The starting design was an antibody Fv, made of VH and VL domains, set against a DUF1491 family protein from Alphaproteobacteria. Every structure and outcome described here reflects a computer prediction rather than a laboratory result.

Target sequence: MSAFIHKKGDPDAGAIFLELESDRDSVQLLHRRFDFDENEIWECLNKGEPQPAYIISEQIEREITSDPDCWVISVQDKQARNIFKLSSEV

Starting design: VH: DVQLVESGGGLVQPGGSLRLSCTVSGISVSSINITWVRQAPGKGLEYIGYISNSGRIYYADSVKGRFTISKDTSKNTVYLQMNSLRAEDTAVYYCARYELGISGLGLWGQGTLVTVSS VL: DIQMTQSPSTLSASVGDRVTITCQSSQNLEVISMLSWYQQKPGKAPKLLIYWALFLASGVPSRFSGSGSGTEFTLTISSLQPDDFATYYCAGSLKPPRTTFGQGTKLEIK

Predicted complex (target, then binder):
């Protein structure tokens, strides 16, 4: 597993967009946000379906335009693990 | 330039009360999240509690019901009110900026010593 | 309720050595290993070294590195320097902003 920061965000506020790439040329896009009660929520964008890298790149540019304070992090994991479980809504 | 400075530590008798301050400079206290961490002499770090930029508060079980976190935006300060103090509360108390983006404590104050002893 | 267990409790090493400190969580840390590492020198506040298990904090020398995921995490110093004499803490979370610290590892330079 390797990881790097594509775009630094604001340390105190910010969504995270996480690009998860397997050994196959396909990319999942995940998004962290906080609800009104400040519960952390992770959601899979594109209905959880991996997309070609150029599609994800364009999507990320739109997200950055909408929220310039967001973080964008890229992770390559050979096992293509679903490393996200939605945080419990407790 | 953001800084955190703790104050209000000192010697207090068991059963007593003490209020610590974490004064924030360089940014509004309404814009940051603050965690309190303590360290007993010769021991490790212990999470105490947290106050978010919007005022949401959490406490560790070890202090719940005895300690209260609050903030005063006019003084740009976070408070830790400690009641029913015990000898095991003797520690250096730190406030630290919880940086939500990295899920970590990126900036710490210098600490203030609280000694609970007769 | 998560517990963080560090090993070893104390480590003695010489300048130039490669050292590894281990942190184990009682439960799987799900999202990009919500784990951080801190360095603390005597009489000073802790300093963030590593966040999200893998990333160096600003100003941290490249001889420091983090690895691991799930329940087992490591901090490595590739070539120990005199300035690295300190106590090291991991901190994990299942539900931010709640944080649990490991008990610490004291690194002593021979």
């Amino acid at each position: 597993m390797s990881a790097f920061i594509h775009k630094k965000g604001d340390p105190d506020a910010g969504a995270i967009f996480l690009e998860l790439e397997s050994d196959r040329d396909s990319v999942q896009l995940l998004h962290r946000r906080f609800d009104f009660d400040e519960n952390e929520i992770w959601e899979c964008l594109n209905k959880g379906e991996p997309q070609p890298a150029y599609i994800i790149s364009e999507q990320i540019e739109r997200e950055i335009t909408s929220d310039p304070d967001c973080w964008v992090i890229s992770v390559q994991d050979k096992q293509a693990r679903n490393i996200f479980k939605l945080s419990s809504e407790v | 330039d953001v800084q955190l400075v703790e104050s209000g530590g000192g010697l207090v008798q068991p059963g007593g009360s003490l209020r610590l301050s974490c004064t924030v400079s360089g940014i509004s206290v309404s814009s940051i999240n603050i965690t309190w961490v303590r360290q007993a002499p010769g021991k490790g770090l212990e999470y105490i509690g947290y106050i978010s930029n919007s005022g949401r508060i959490y406490y560790a079980d070890s202090v719940k019901g005895r300690f209260t976190i609050s903030k005063d935006t006019s003084k740009n300060t976070v408070y830790l009110q400690m009641n029913s103090l015990r000898a095991e509360d003797t520690a250096v108390y730190y406030c630290a900026r919880y940086e939500l983006g990295i899920s970590g404590l990126g900036l710490w104050g210098q600490g203030t010593l609280v000694t609970v002893s007769s | 309720d998560i517990q963080m267990t560090q090993s070893p409790s104390t480590l003695s090493a010489s300048v130039g050595d490669r050292v590894t400190i281990t942190c184990q969580s009682s439960q799987n840390l799900e999202v990009i290993s919500m784990l951080s590492w801190y360095q603390q020198k005597p009489g000073k506040a802790p300093k963030l070294l590593i966040y999200w298990a893998l990333f160096l904090a600003s100003g941290v020398p490249s001889r420091f590195s983090g690895s691991g995921s799930g329940t087992e995490f490591t901090l490595t110093i590739s070539s120990l320097q005199p300035d690295d004499f300190a106590t090291y803490y991991c901190a994990g979370s299942l539900k931010p902003p709640r944080t649990t610290f490991g008990q610490g590892t004291k690194l002593e330079i021979k």

Residues are numbered sequentially along each chain, not by an antibody convention, and those without a VH or VL label belong to the target.

CDR-H3 lay along the target loop containing Pro11 and Asp12 and reached Arg32, Phe34 and Trp71 on the strands. CDR-H2 met the acidic pair Asp37 and Glu38. VL supplied mostly nonpolar contacts, with VL Trp52 against Ile16 and Trp42, and VL Phe55 against Ala3, Phe4, Ile5 and Ile73.

## Mutant 1: VL position 54

Predicted binding after mutating VL Leu54 to Gly was much weaker, and the mutant could not be placed reliably on the target. The leucine had only grazed Met1 and Ala3, too little to explain the loss. Glycine adds backbone freedom and may have loosened CDR-L2, which carried VL Trp52 and VL Phe55.

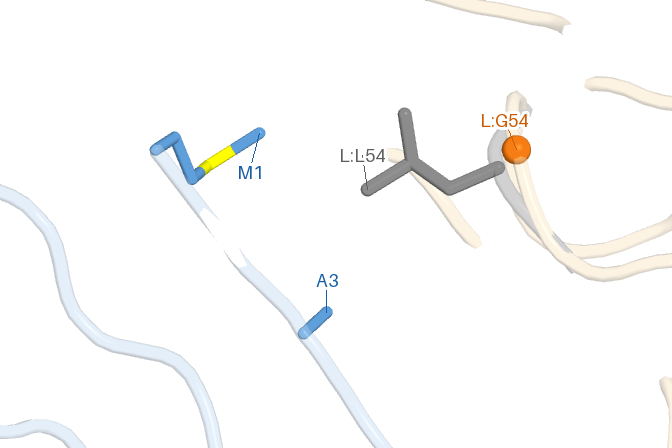
VL Leu54 to Gly is overlaid on the earlier pose near Met1 and Ala3, with the old side chain gray, the new residue orange and target residues blue. Only one of the repeated predictions is pictured each time, with dashes for its possible hydrogen bonds; the text goes by what most predictions agree on, which may be fewer bonds.

## Mutant 2: VH position 100

The VH Leu100 to Asp mutation was expected to leave the Fv far less able to bind. No dependable pose emerged. The leucine had packed against Phe34 while its backbone hydrogen-bonded to Pro11 and Arg32. A short, charged side chain probably made a poor cover for the aromatic ring, even with a positive arginine nearby.

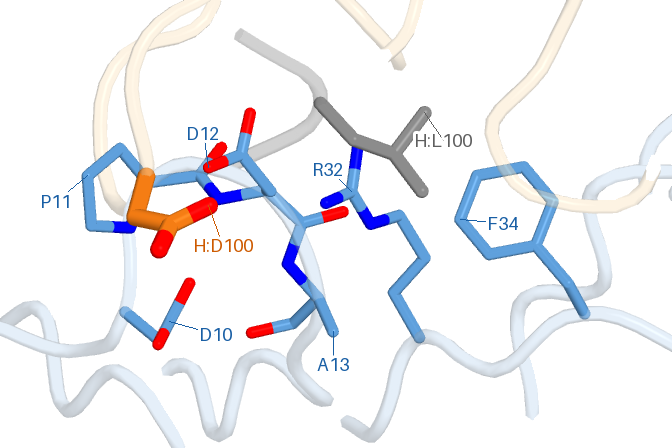
VH Leu100 to Asp is overlaid on the earlier pose beside Pro11, Asp12, Arg32 and Phe34.

## Mutant 3: VH 97 and 100, VL 51

With VH Arg97 to His, VH Leu100 to Thr and VL Tyr51 to Leu, computed affinity was lower than that of the current lead. The binding geometry became uncertain. Histidine, shorter and mostly neutral, would struggle to replace the arginine's salt bridge to Asp12, and threonine offered Phe34 less nonpolar surface. The framework tyrosine had brushed Ile5 and Trp71. Any of these mutations could have contributed.

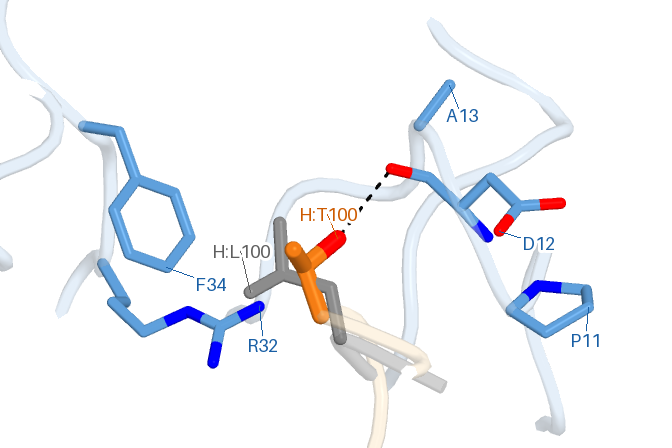
VH Leu100 to Thr is shown with Pro11, Asp12, Arg32 and Phe34.

## Mutant 4: VL position 32

The VL Ile32 to Thr mutant was predicted to bind about as strongly as the current lead. Isoleucine had rested against Leu18, whereas threonine lay against Glu40 and Trp42. Both side chains branch at the beta carbon, and the new contacts perhaps compensated for the old. The mutation was not kept.

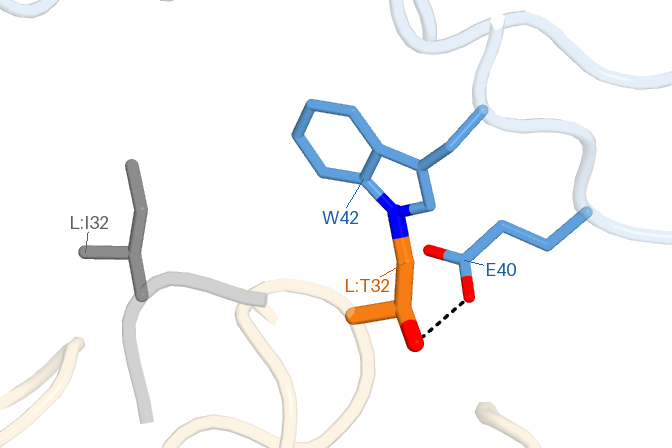
VL Ile32 to Thr is shown near Glu40 and Trp42, with the old binder overlaid on the new pose.

## Mutant 5: VH position 100

Here VH Leu100 to Asn lowered predicted binding. The mutant had no well-defined pose. Asparagine resembles aspartate but is uncharged, and its penalty was smaller. Together, these single mutants suggested that polarity was unwelcome beside Phe34 and that a negative charge added to the cost.

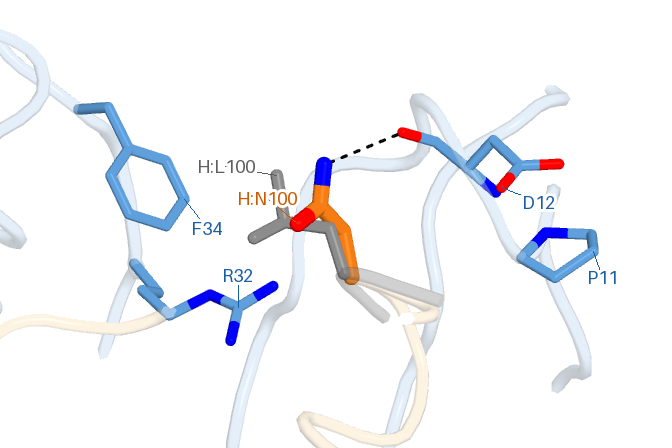
VH Leu100 to Asn is shown with Pro11, Asp12, Arg32 and Phe34.

## Mutant 6: VH 97 and 100, VL 95

After VH Arg97 to Asn, VH Leu100 to Asn and VL Lys95 to Tyr, modelled binding was much weaker, with no trustworthy placement. The fall exceeded that for VH Asn100 alone. Removing the charge that paired with Asp12 was a plausible reason, since VL Lys95 had made no persistent contact, but the effects were not separated.

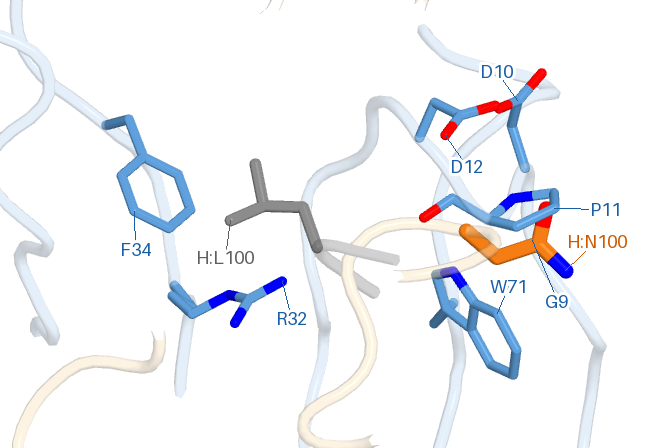
VH Leu100 to Asn is overlaid on the earlier pose among Pro11, Asp12, Arg32, Phe34 and Trp71.

## Mutant 7: VH 52 and 56, VL 54

Combining VH Ser52 to Asp, VH Arg56 to Ile and VL Leu54 to Phe was predicted to leave the Fv much less able to bind. Its position on the target was unresolved. The serine had hydrogen-bonded to Glu38, and the arginine had formed a salt bridge with Asp37. Adding a negative charge and removing a positive one probably set CDR-H2 at odds with this acidic patch. The bulkier ring near Met1 and Ala3 could not be judged separately.

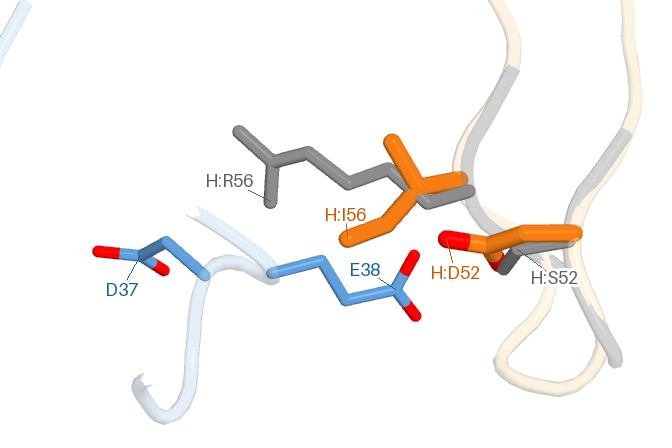
VH Arg56 to Ile and VH Ser52 to Asp are overlaid on the earlier pose beside Asp37 and Glu38.

## Mutant 8: VH 33, VL 31 and 54

With VH Asn33 to Arg, VL Val31 to Ile and VL Leu54 to Ile, predicted affinity was higher than that of the current lead. The asparagine had lacked a steady partner, but the long, positive arginine formed salt bridges with Asp12 and Glu38. VL residue 31 left Trp42 for light contact with Ile83 and Leu86, while VL Ile54 just reached Ala3.

Elsewhere, VH Tyr50 replaced VH Ser54 as a hydrogen-bond partner of Glu38, and VL Trp52 gained packing against Trp71. Charge pairing offered an attractive explanation, although the gain belonged to the whole set. This mutant became the current lead.

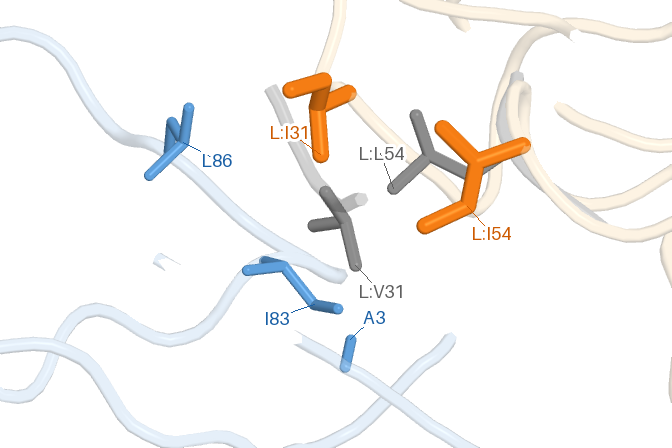
VL Val31 to Ile and VL Leu54 to Ile are shown near Ala3, Ile83 and Leu86, with the old binder overlaid on the new pose.

## Mutant 9: VH 101 and 102, VL 32

The mutant carrying VH Gly101 to Asp, VH Ile102 to Phe and VL Ile32 to Leu was computed to bind far less strongly than the current lead. It found no convincing pose. The glycine's backbone had bonded to Pro11 and Arg32, a close approach that may have left no room for a side chain. Phenylalanine may also have crowded Trp71, where VH Ile102 had packed. VL Ile32, by now against Ile83 and Phe84, changed too, so the cause remained open.

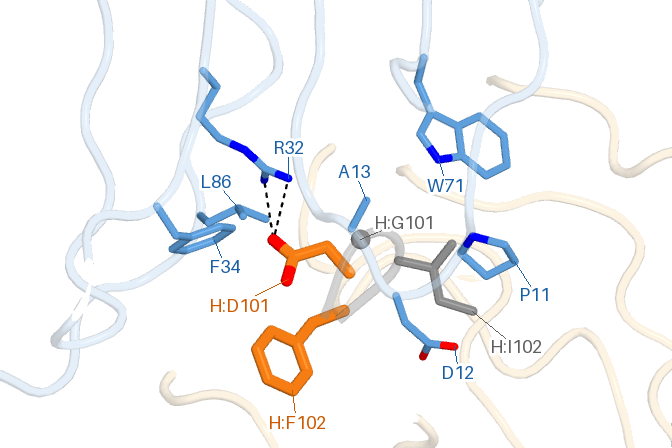
VH Gly101 to Asp and VH Ile102 to Phe are shown with Pro11, Asp12, Arg32, Phe34 and Trp71.

## Mutant 10: VH 52, VL 32

Together, VH Ser52 to Asn and VL Ile32 to Leu kept predicted binding roughly steady. Serine had been only skimming Glu38 in the current lead, whereas the longer asparagine hydrogen-bonded to it and packed against it. Leucine retained Phe84 but lost the packing and backbone hydrogen bond with Ile83. A gain and a loss may have cancelled, and neither mutation was carried forward here.

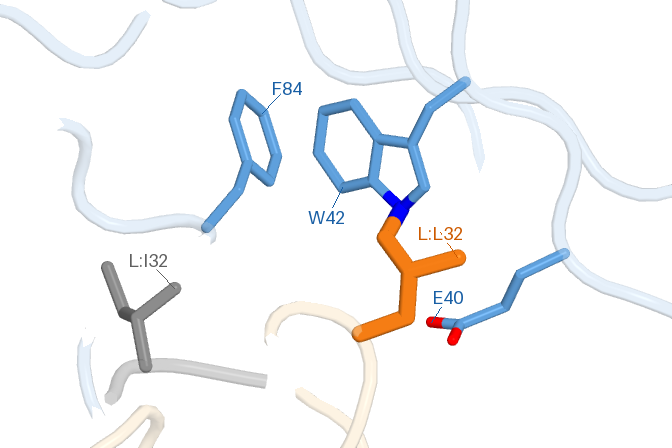
VL Ile32 to Leu is shown near Glu40, Trp42 and Phe84, with the old binder overlaid on the new pose.

## Mutant 11: VH 56, VL 55

Expected binding after VH Arg56 to Lys and VL Phe55 to Ile was weaker. Lysine kept the positive charge but lost the salt bridge and hydrogen bond to Asp37, lying against Glu38 instead. Isoleucine held on to Ile5 and exchanged Phe4 for Ala3. Despite some new CDR-L2 packing, the VH Tyr50 bond to Glu38 and the VL Trp52 contact with Trp71 disappeared. Arginine's broad charged tip, the aromatic ring, or both apparently mattered.

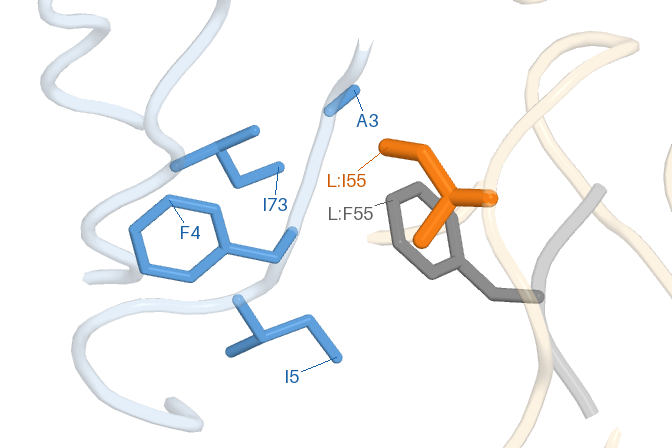
VL Phe55 to Ile is shown with Ala3, Phe4, Ile5 and Ile73.

## Mutant 12: VH 33, VL 32

VH Arg33 to His with VL Ile32 to Leu was predicted to make the Fv less able to bind. Histidine scarcely reached Asp12, and the salt bridges to Asp12 and Glu38 were gone. Leucine still packed against Ile83 and Phe84 but lacked the backbone bond. Other contacts shifted, with VH Ser54 taking over from VH Tyr50 at Glu38. The result fitted a need for length and charge at VH 33, without isolating it.

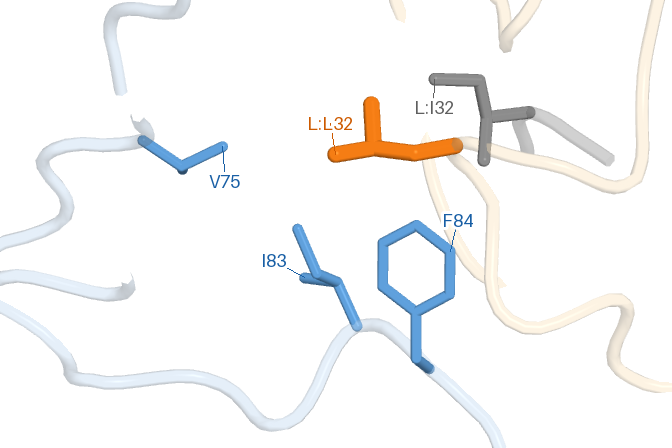
VL Ile32 to Leu is shown with Val75, Ile83 and Phe84.

## Mutant 13: VH 103, VL 97

With VH Ser103 to Asn and VL Pro97 to Ser, computed affinity exceeded that of the current lead. The serine in CDR-H3 had drifted to the fringe of Arg32, and asparagine, whose amide oxygen is a good acceptor, restored a hydrogen bond. VL residue 97 made no lasting contact in either form, but removing proline may have relaxed CDR-L3, since VL Pro96 gained packing against Phe34 and Glu38.

VH Arg56 moved its hydrogen bond from the backbone of Asp37 to that of Phe36, and VH Arg33 lost its salt bridge to Asp12. The mutations shared the credit, and both passed into the new current lead.

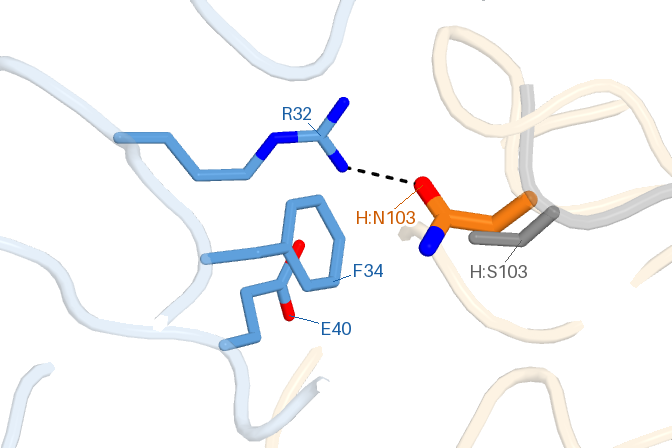
VH Ser103 to Asn is shown with Arg32, Phe34 and Glu40.

## Mutant 14: VH position 52

The VH Ser52 to Asn mutant was predicted to bind more strongly than the current lead. A glancing contact with Glu38 became a hydrogen bond, presumably because the neutral amide could reach farther and donate to the carboxylate. VL Ile32, VL Trp52 and VL Phe55 also gained contacts with the Ile83 and Phe84 loop, while VL Pro96 left Phe34.

This mutation was isolated, and it was kept. Its benefit may have been masked by VL Leu32 in mutant 10, although the background had also changed since then.

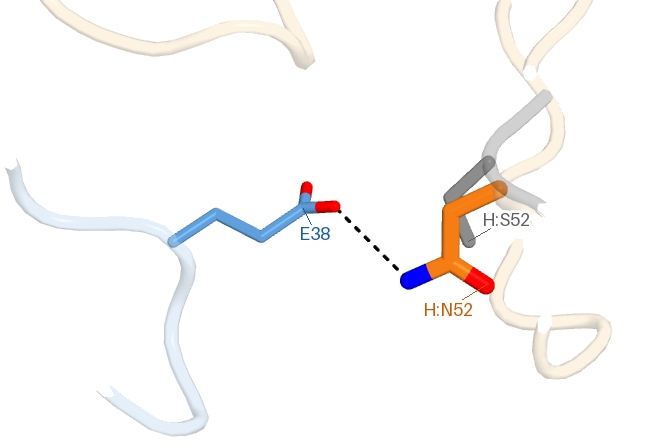
VH Ser52 to Asn is shown beside Glu38.

## Mutant 15: VH 99 and 100

Here VH Glu99 to Asn and VH Leu100 to Glu sharply lowered predicted binding. No pose could be assigned with confidence. VH Glu99 had packed against Pro11, and VH Leu100 against Gly14 and Phe34. The result agreed with the earlier polar replacements at VH 100, though shortening its neighbor may have contributed.

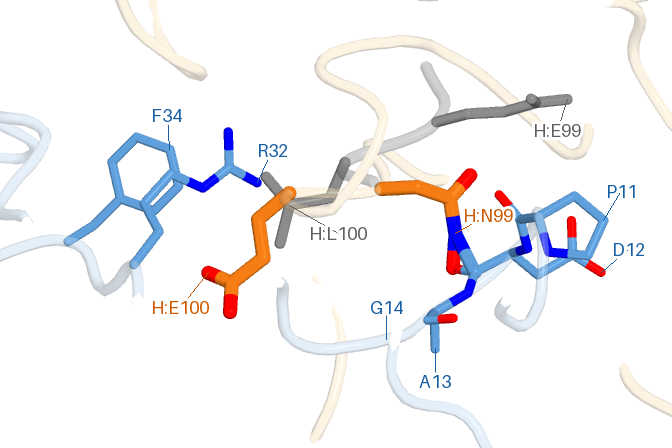
VH Leu100 to Glu and VH Glu99 to Asn are shown with Pro11, Asp12, Gly14, Arg32 and Phe34.

## The final design

Mutant 14 was the best overall, with a confidently modelled interface and much stronger predicted binding than the starting design. It carried VH Asn33 to Arg, VH Ser52 to Asn, VH Ser103 to Asn, VL Val31 to Ile, VL Leu54 to Ile and VL Pro97 to Ser.

Final design: VH: DVQLVESGGGLVQPGGSLRLSCTVSGISVSSIRITWVRQAPGKGLEYIGYINNSGRIYYADSVKGRFTISKDTSKNTVYLQMNSLRAEDTAVYYCARYELGINGLGLWGQGTLVTVSS VL: DIQMTQSPSTLSASVGDRVTITCQSSQNLEIISMLSWYQQKPGKAPKLLIYWAIFLASGVPSRFSGSGSGTEFTLTISSLQPDDFATYYCAGSLKPSRTTFGQGTKLEIK

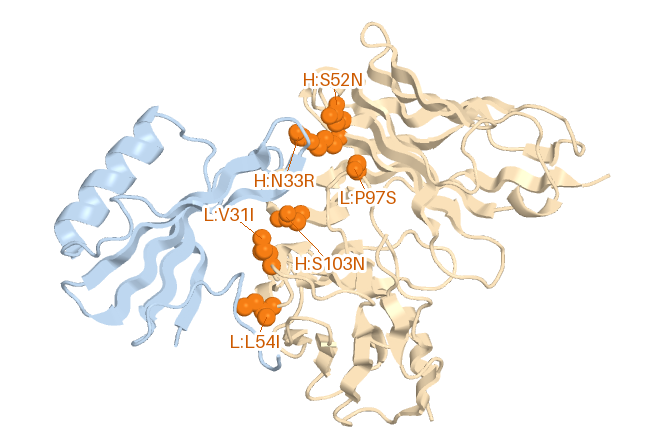
The final complex is shown with the target pale blue, the binder pale orange and the mutated side chains as orange spheres.

## What this target wanted

The predictions favored a CDR-H3 whose backbone lay close to Pro11 and Arg32, with nonpolar VH Leu100 covering Phe34. The best design also retained small VH Gly101 and placed VH Ile102 against Trp71 and VH Asn103 within hydrogen-bonding reach of Arg32.

Around the target's acidic residues, they favored long positive side chains and neutral donors: VH Arg97 for Asp12, and VH Arg33, VH Tyr50 and VH Asn52 for Glu38, with VH Arg56 nearby on Phe36. On the VL side, the favored surface was hydrophobic, with VL Ile31, VL Ile32, VL Trp52 and VL Phe55 meeting the patch formed by Ile5, Ile16, Ile73, Ile83 and Phe84.

The clearest things to avoid were polar or acidic residues at VH 100 and glycine at VL 54. On the weaker evidence of combined mutations, the predictions also disfavored replacing the interface arginines, placing an acid near Glu38, enlarging VH 101 and 102, and giving up the ring at VL 55.